The starting design was a 69-residue minibinder that laid two helices against its target, a Fido domain-containing protein from the FCB group.

Target sequence: MNRLEKLEISNVIGDFRAALETLDRYDHQQLEFPKTGVDYSETNGPITYELAMEAISVLKEKFRDSGIFGVEKDASFKSSLGQIYQTFDGKELYPTVQMKAATLLYLLVKNHSFVDGNKRIAAFIFLWYMSRNDILYRVDGSKIVSDGALVALTLLIAESKPEERETMTKLVVNLIL

Starting binder: MSKEEKKEMYIMQIIRVIEKLERIEALLLEAAERSPGDKKYARLIGPFYMVVAKDAMEEIEKILKKMLQ

Predicted starting complex, target first:
């Protein structure tokens, strides 16, 4: 390869550097959770099962739903709420409010904890958790996530396979920053 | 804050919106690669991206309006 051919290749690499770096990060799965714009401290303390069930009862009343709305099938709802506070070696698995919110949405969509209303309850608990922690609205008062984005995200999570859990939670975190 | 500092702040906000959209796109490409043949899941990726892209464009329009005041 002569010097002119090497220079041409170098120019092509330079002109497309951002695209080539993006493909490299994709191939090596170096797309990580964001480190900036996150919150490590909950504004109003932990979300508890009792608080969450009270919130669901308000939701039920507002939508005038049937008596089976929000009736639990098993203990998985309480387990999901506890899971976002899980630690290993004294360190939280989900150290940011954004990671906790994302994990909560994922678990509630996937676990089908209720007889009826699972997707709606999952989306509501997600929004309520963010509201309690002052991350639901931007500084200008606009919603951090649109209604359309929330619906599309919830459906995408519902249809995802278990091996997509990390990708789904990363999507949620990036969406709500 | 100076006029130039405010302008730089708005430009940085636009860059963050674009970077967020790029990260979401990269994650959706990864999801599409991992689910060949899952047509129900794959059919949801495009509509999701389109909603997020529309929202990003609306956010950028708001920032530009503020910057040009």
């Amino acid at each position: 390869m002569n010097r002119l051919e090497k220079l041409e290749i170098s120019n092509v690499i330079g002109d497309f550097r951002a695209a080539l770096e993006t493909l490299d990060r994709y191939d090596h799965q170096q797309l990580e959770f964001p480190k900036t714009g996150v919150d490590y401290s909950e504004t109003n303390g932990p979300i508890t099962y009792e608080l969450a069930m009270e919130a669901i009862s308000v939701l039920k009343e507002k939508f005038r739903d049937s008596g089976i709305f929000g009736v639990e099938k098993d203990a998985s709802f309480k387990s999901s709420l506890g899971q976002i506070y899980q630690t290993f070696d004294g360190k939280e698995l989900y150290p940011t409010v954004q990671m906790k919110a994302a994990t909560l949405l994922y678990l509630l969509v996937k676990n089908h904890s209720f007889v009826d209303g699972n997707k709606r309850i999952a989306a509501f608990i997600f929004l309520w958790y963010m509201s309690r922690n002052d991350i639901l609205y931007r500084v200008d008062g606009s919603k951090i996530v649109s209604d359309g984005a929330l619906v599309a995200l919830t459906l995408l999570i519902a249809e995802s396979k278990p091996e997509e859990r990390e990708t789904m939670t990363k999507l949620v975190v990036n969406l709500i920053l | 804050m100076s006029k130039e500092e405010k302008k730089e702040m708005y430009i940085m906000q636009i860059i963050r919106v674009i970077e967020k959209l790029e990260r979401i796109e990269a994650l959706l490409l990864e999801a599409a690669e991992r689910s060949p043949g899952d047509k129900k899941y794959a059919r949801l990726i495009g509509p999701f991206y389109m909603v997020v892209a529309k929202d990003a464009m609306e956010e950028i329009e708001k920032i530009l309006k503020k910057m040009l005041q």

The structures were computed, and every statement about binding is a prediction from scoring a modelled interface, not a measurement.

The binder's Ile24, Leu27 and Leu28, on the first helix, and Tyr41, Leu44, Phe48 and Val52, on the second, covered a largely nonpolar surface that included target Leu156, Leu171 and Leu175. Around them, binder Arg23 and Asp55 hydrogen-bonded to target Asn174 and Ser146, while binder Lys40, Glu59 and Lys66 formed salt bridges with target Glu159, Arg138 and Asp140, respectively. Each trial altered the working design, meaning the best binder so far.

## Trial 1: Ala26Ser and Tyr41Arg

Together, Ala26Ser and Tyr41Arg were predicted to weaken binding and were set aside. Tyr41 had rested against target Leu156, Glu159, Ser160 and Met168; arginine kept only Glu159 of these and added a salt bridge to target Glu164. Ser26 lost alanine's contact with target Leu31. The new charge pair probably could not repay the lost packing.

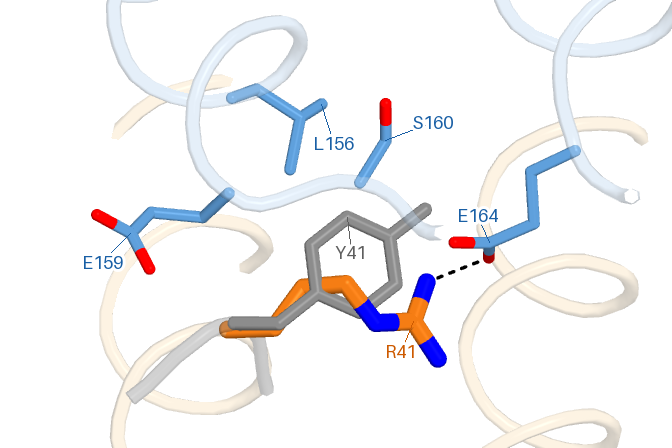
Tyr41Arg near target Leu156, Glu159 and Glu164, with the old side chain overlaid in gray, the new one in orange and target residues in blue. The close-ups each come from a single predicted structure, whose polar contacts are dashed; some don't hold up in repeat predictions, and the text doesn't count them.

## Trial 2: Arg23Glu, Arg34Pro and Phe48Pro

The variant with Arg23Glu, Arg34Pro and Phe48Pro scored far below the working design and could not be placed reliably on the target. It lacked the arginines that had met target Asn174 and Glu164, and the ring that had covered target Ala152, Leu153, Leu156 and Leu171. Both prolines also fell within helices, which they tend to disrupt, so no single cause could be identified.

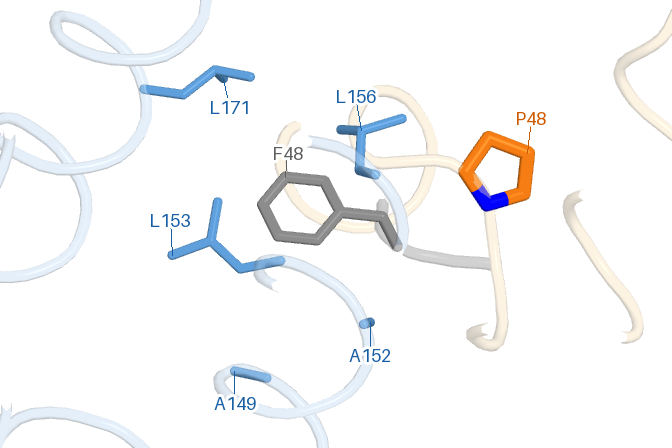
Phe48Pro overlaid on the earlier pose, near target Ala152, Leu153, Leu156 and Leu171.

## Trial 3: Glu30Leu and Lys62Arg

Glu30Leu with Lys62Arg was predicted to strengthen binding, and both changes were kept. Glu30 had grazed target Thr167, and leucine lightly touched target Leu31 as well. Lys62 had brushed target Ser142, whereas arginine lay near the like charge of target Arg138. These marginal contacts did not explain the gain.

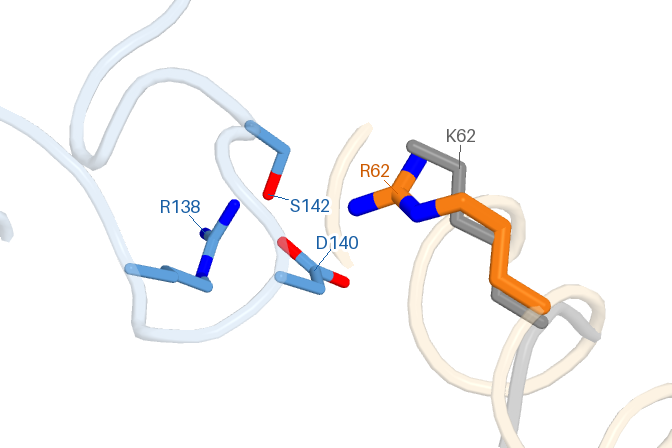
Lys62Arg beside target Arg138, Asp140 and Ser142.

## Trial 4: Arg23Lys

With Arg23Lys, the binder was predicted to bind more weakly, so arginine stayed. Lysine still lay against target Asn174 but lost the hydrogen bond, although binder Arg34 gained a salt bridge to target Glu164. Since the charge was unchanged, the reach and bonding geometry of arginine's guanidinium group probably mattered.

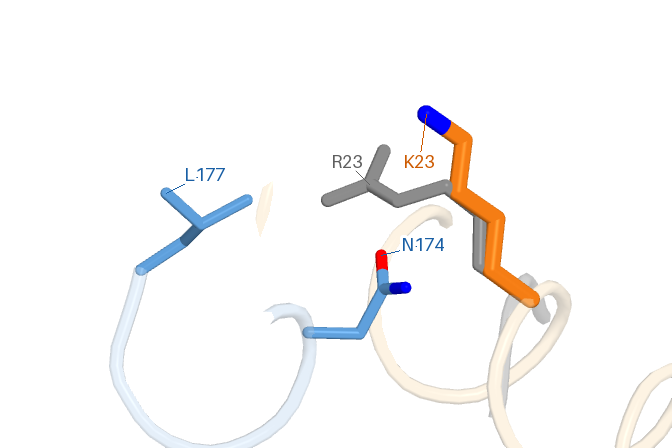
Arg23Lys beside target Asn174 and Leu177.

## Trial 5: Pro47Asn

Pro47Asn scored above the working design and was carried forward. Neither residue made a lasting contact with the target. Elsewhere, binder Leu30 met target Gln29 and binder Arg34 paired with target Glu164, though binder Asp38 approached the like-charged target Glu159. The benefit may have been indirect: replacing proline restores a backbone hydrogen-bond donor within the second helix.

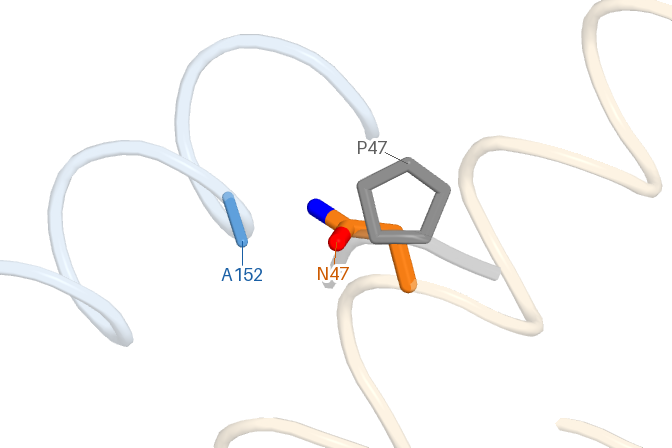
Pro47Asn near target Ala152.

## Trial 6: Lys20Arg and Leu29Pro

The combination of Lys20Arg and Leu29Pro was inferior by the score and was dropped. Arginine traded lysine's backbone hydrogen bond at target Leu175 for one at Leu177, and remained close to the positive target Arg138. Pro29 lost leucine's packing and backbone hydrogen bond with target Tyr26. Binder Leu30 and Arg34 also lost contacts, while binder Tyr41 gained a hydrogen bond to target Glu164. Proline may have distorted the first helix, but it was not tested alone.

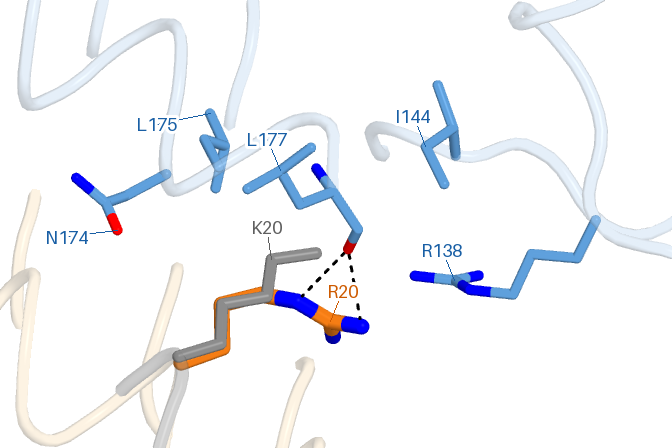
Lys20Arg among target Arg138, Asn174, Leu175 and Leu177.

## Trial 7: Glu59Tyr

Glu59Tyr was predicted to tighten binding and joined the working design. The salt bridge to target Arg138 gave way to packing against the same residue, while binder Leu29 lost its packing with target Tyr26. An aromatic ring can lie along an arginine side chain, and here that may have been worth more than a charge pair.

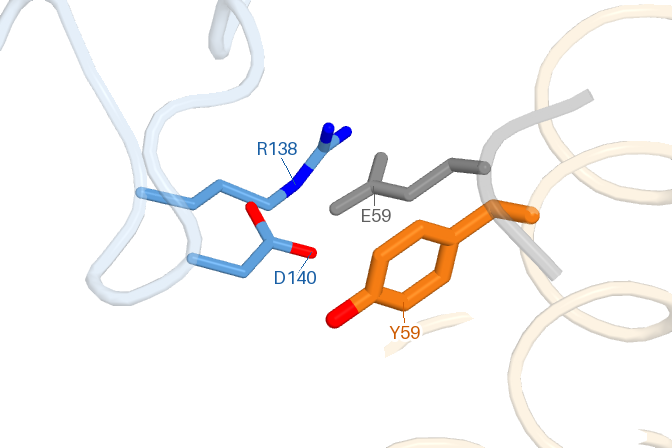
Glu59Tyr beside target Arg138 and Asp140.

## Trial 8: Lys20Ala, Val51Ile and Ala56Phe

Introducing Lys20Ala, Val51Ile and Ala56Phe gave a design superior by the score, and all three were retained. Ala20 gave up lysine's hydrogen bonds to the target backbone but removed a positive charge near target Arg138. Ile51, like valine, covered target Gly148 and Ala149. Phe56 reached target Leu175, where alanine had made no stable contact.

The binder also shifted, bringing its Gln13, Arg16 and Tyr59 against target Val139, Leu177 and Asp140, respectively, and breaking its Lys66 salt bridge. Less repulsion and more nonpolar contact could both have contributed.

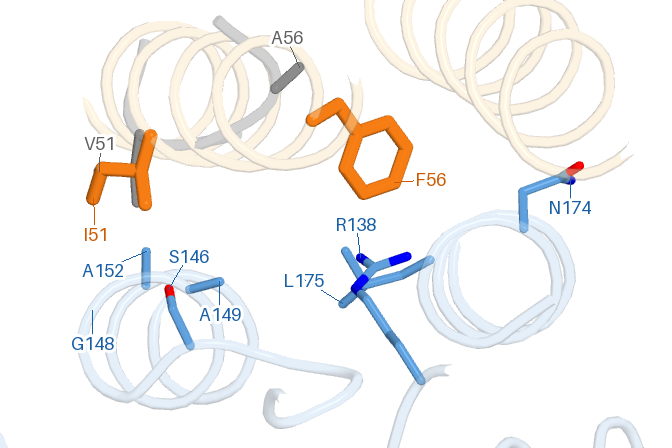
Val51Ile and Ala56Phe with target Gly148, Ala149 and Leu175.

## Trial 9: Ala20Val and Leu27Ala

Ala20Val with Leu27Ala was predicted to weaken binding greatly and was discarded. Val20 touched target Asn174 as alanine had. Leu27, however, had spanned target Thr167, Lys170 and Leu171, and alanine only skimmed Thr167. That lost packing was the likelier cause, although the changes were not separated.

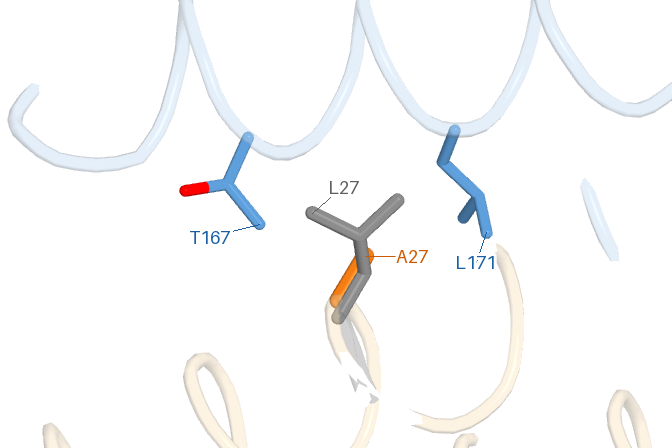
Leu27Ala near target Thr167 and Leu171, with the old binder overlaid on the new pose.

## Trial 10: Val52Ala, Phe56Ala and Tyr59Arg

The set Val52Ala, Phe56Ala and Tyr59Arg scored far below the working design, which was left unchanged. Both alanines lost contact with target Leu175, and Arg59 put a positive charge against target Arg138 in place of the ring. Binder Gln13 and Arg16 lost their contacts too, though the Lys66 salt bridge returned. Lost packing and added repulsion plausibly acted together.

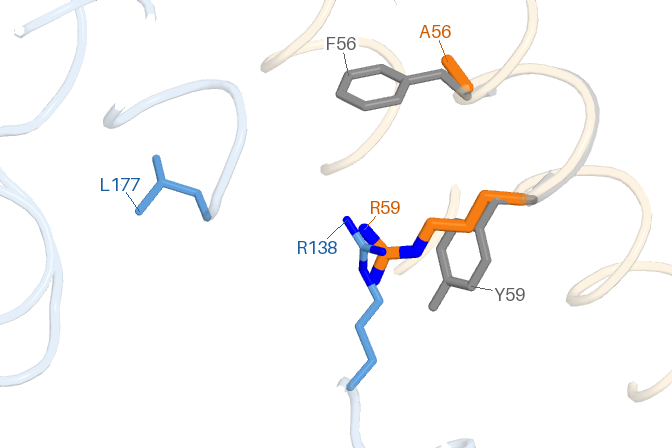
Tyr59Arg and Phe56Ala near target Arg138 and Leu177, with the old binder overlaid on the new pose.

## Trial 11: Ile24Arg

Ile24Arg was far inferior by the score, and the model found no dependable arrangement for the complex. Isoleucine, which was retained, nestled against target Leu171, Asn174 and Leu175. A long, charged side chain was probably difficult to accommodate in this mostly nonpolar space.

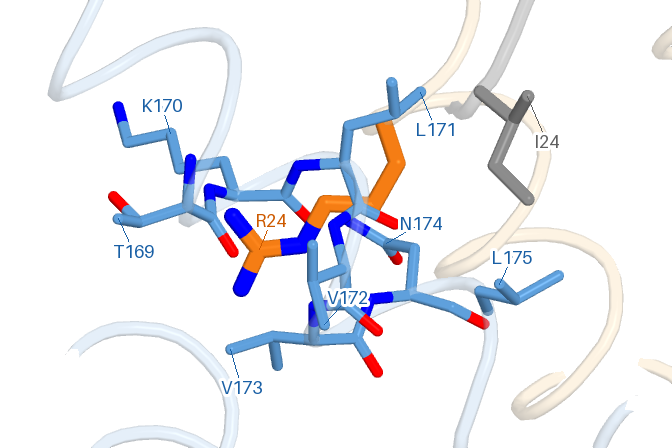
Ile24Arg overlaid on the earlier pose, against target Leu171, Asn174 and Leu175.

## Trial 12: Asp55Asn

The Asp55Asn variant was predicted to bind far more weakly, and its position on the target became uncertain. Aspartate had hydrogen-bonded to target Ser146. Asparagine is nearly the same size but neutral, suggesting that this site depended on the carboxylate, a stronger hydrogen-bond acceptor.

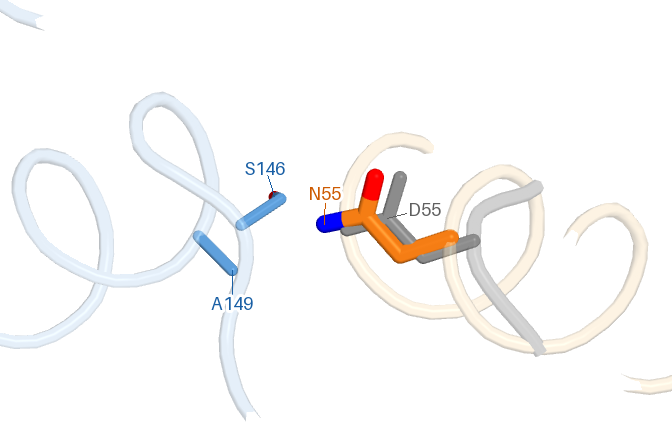
Asp55Asn overlaid on the earlier pose, near target Ser146 and Ala149.

## Trial 13: Lys40Leu and Phe48Ser

Lys40Leu and Phe48Ser together scored far below the working design and yielded no trustworthy model of the complex. Leucine could not reproduce lysine's salt bridge to target Glu159. Serine was small and polar where phenylalanine had covered target Ala152, Leu153, Leu156, Leu171 and Leu175. Losing the ring probably mattered more, but Phe48 was never changed alone.

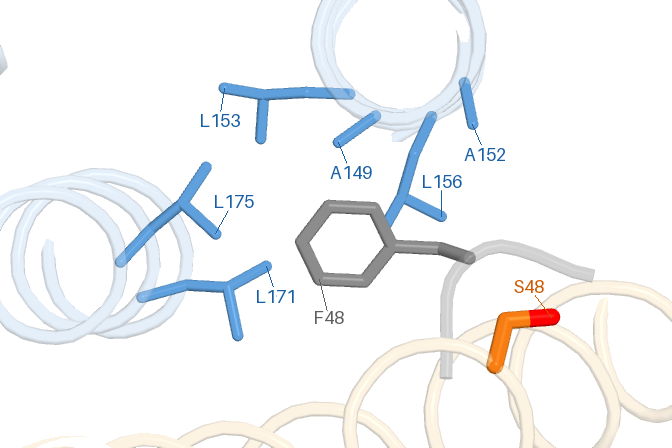
Phe48Ser overlaid on the earlier pose, facing target Ala152, Leu153, Leu156, Leu171 and Leu175.

## Trial 14: Phe56Tyr

Phe56Tyr scored about level with the working design, so phenylalanine remained. Tyrosine replaced packing against target Leu175 with a hydrogen bond to its backbone. Binder Met9 also reached target Val139, and binder Ala26 and Leu27 reached target Leu31, without net benefit. Either ring appeared to suit the site.

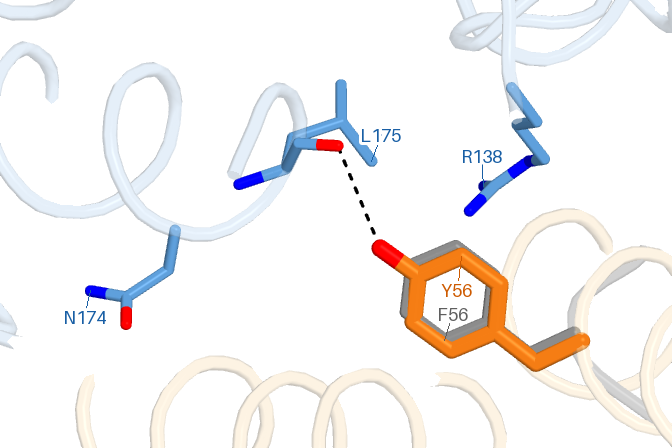
Phe56Tyr near target Arg138, Asn174 and Leu175, with the old binder overlaid on the new pose.

## Trial 15: Asp55Gln

Asp55Gln was predicted to weaken binding sharply and was not adopted. Glutamine touched target Ser146 without forming the hydrogen bond, the binder moved, and its Ile24 lost contact with target Leu175. As with asparagine, a neutral amide seemed unable to stand in for the carboxylate.

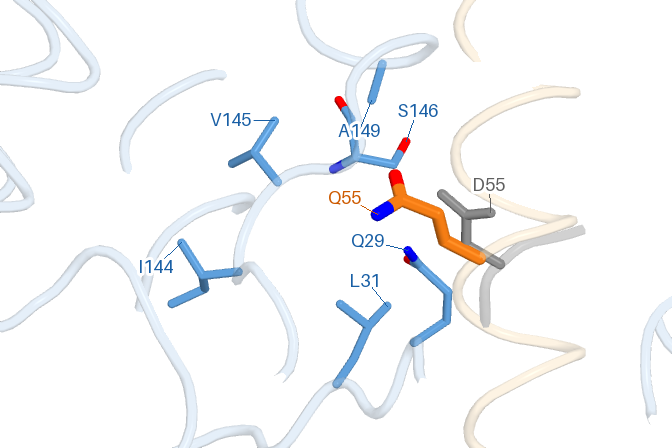
Asp55Gln near target Ser146 and Ala149, with the old binder overlaid on the new pose.

## What the predictions favor

The best design came from trial 8 and carried Lys20Ala, Glu30Leu, Pro47Asn, Val51Ile, Ala56Phe, Glu59Tyr and Lys62Arg. It scored far above the starting design, with a confidently modelled interface in which binder Arg62 now formed a salt bridge to target Asp140 and a hydrogen bond to target Ser142.

Final binder: MSKEEKKEMYIMQIIRVIEALERIEALLLLAAERSPGDKKYARLIGNFYMIVAKDFMEYIERILKKMLQ

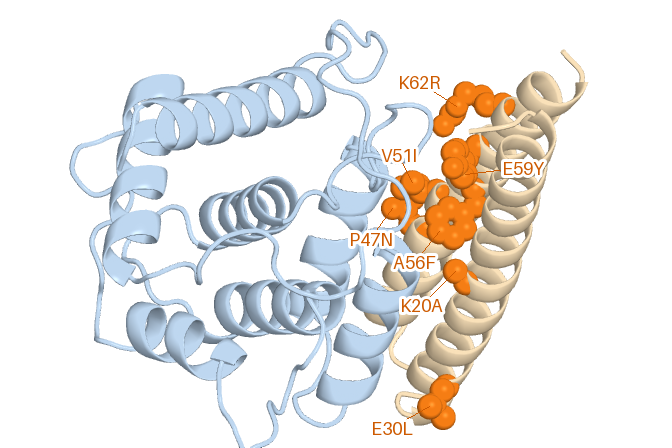
The final complex, with the target in pale blue, the binder in pale orange and side chains that differ from the start as orange spheres.

The predictions favor a nonpolar core over target Leu156, Leu171 and Leu175: aliphatic side chains at binder positions 24, 27 and 52, and aromatic rings at 41, 48 and 56. Of these, only positions 24 and 56 were changed alone. Around the core, they favor binder Asp55 facing target Ser146, binder Arg23 facing target Asn174, and binder Tyr59 against target Arg138.

They disfavor shrinking the core side chains, placing a charge among them, or replacing Asp55 with an amide. More tentatively, they argue against proline within the helices and positive charge at binder positions 20 and 59, beside target Arg138.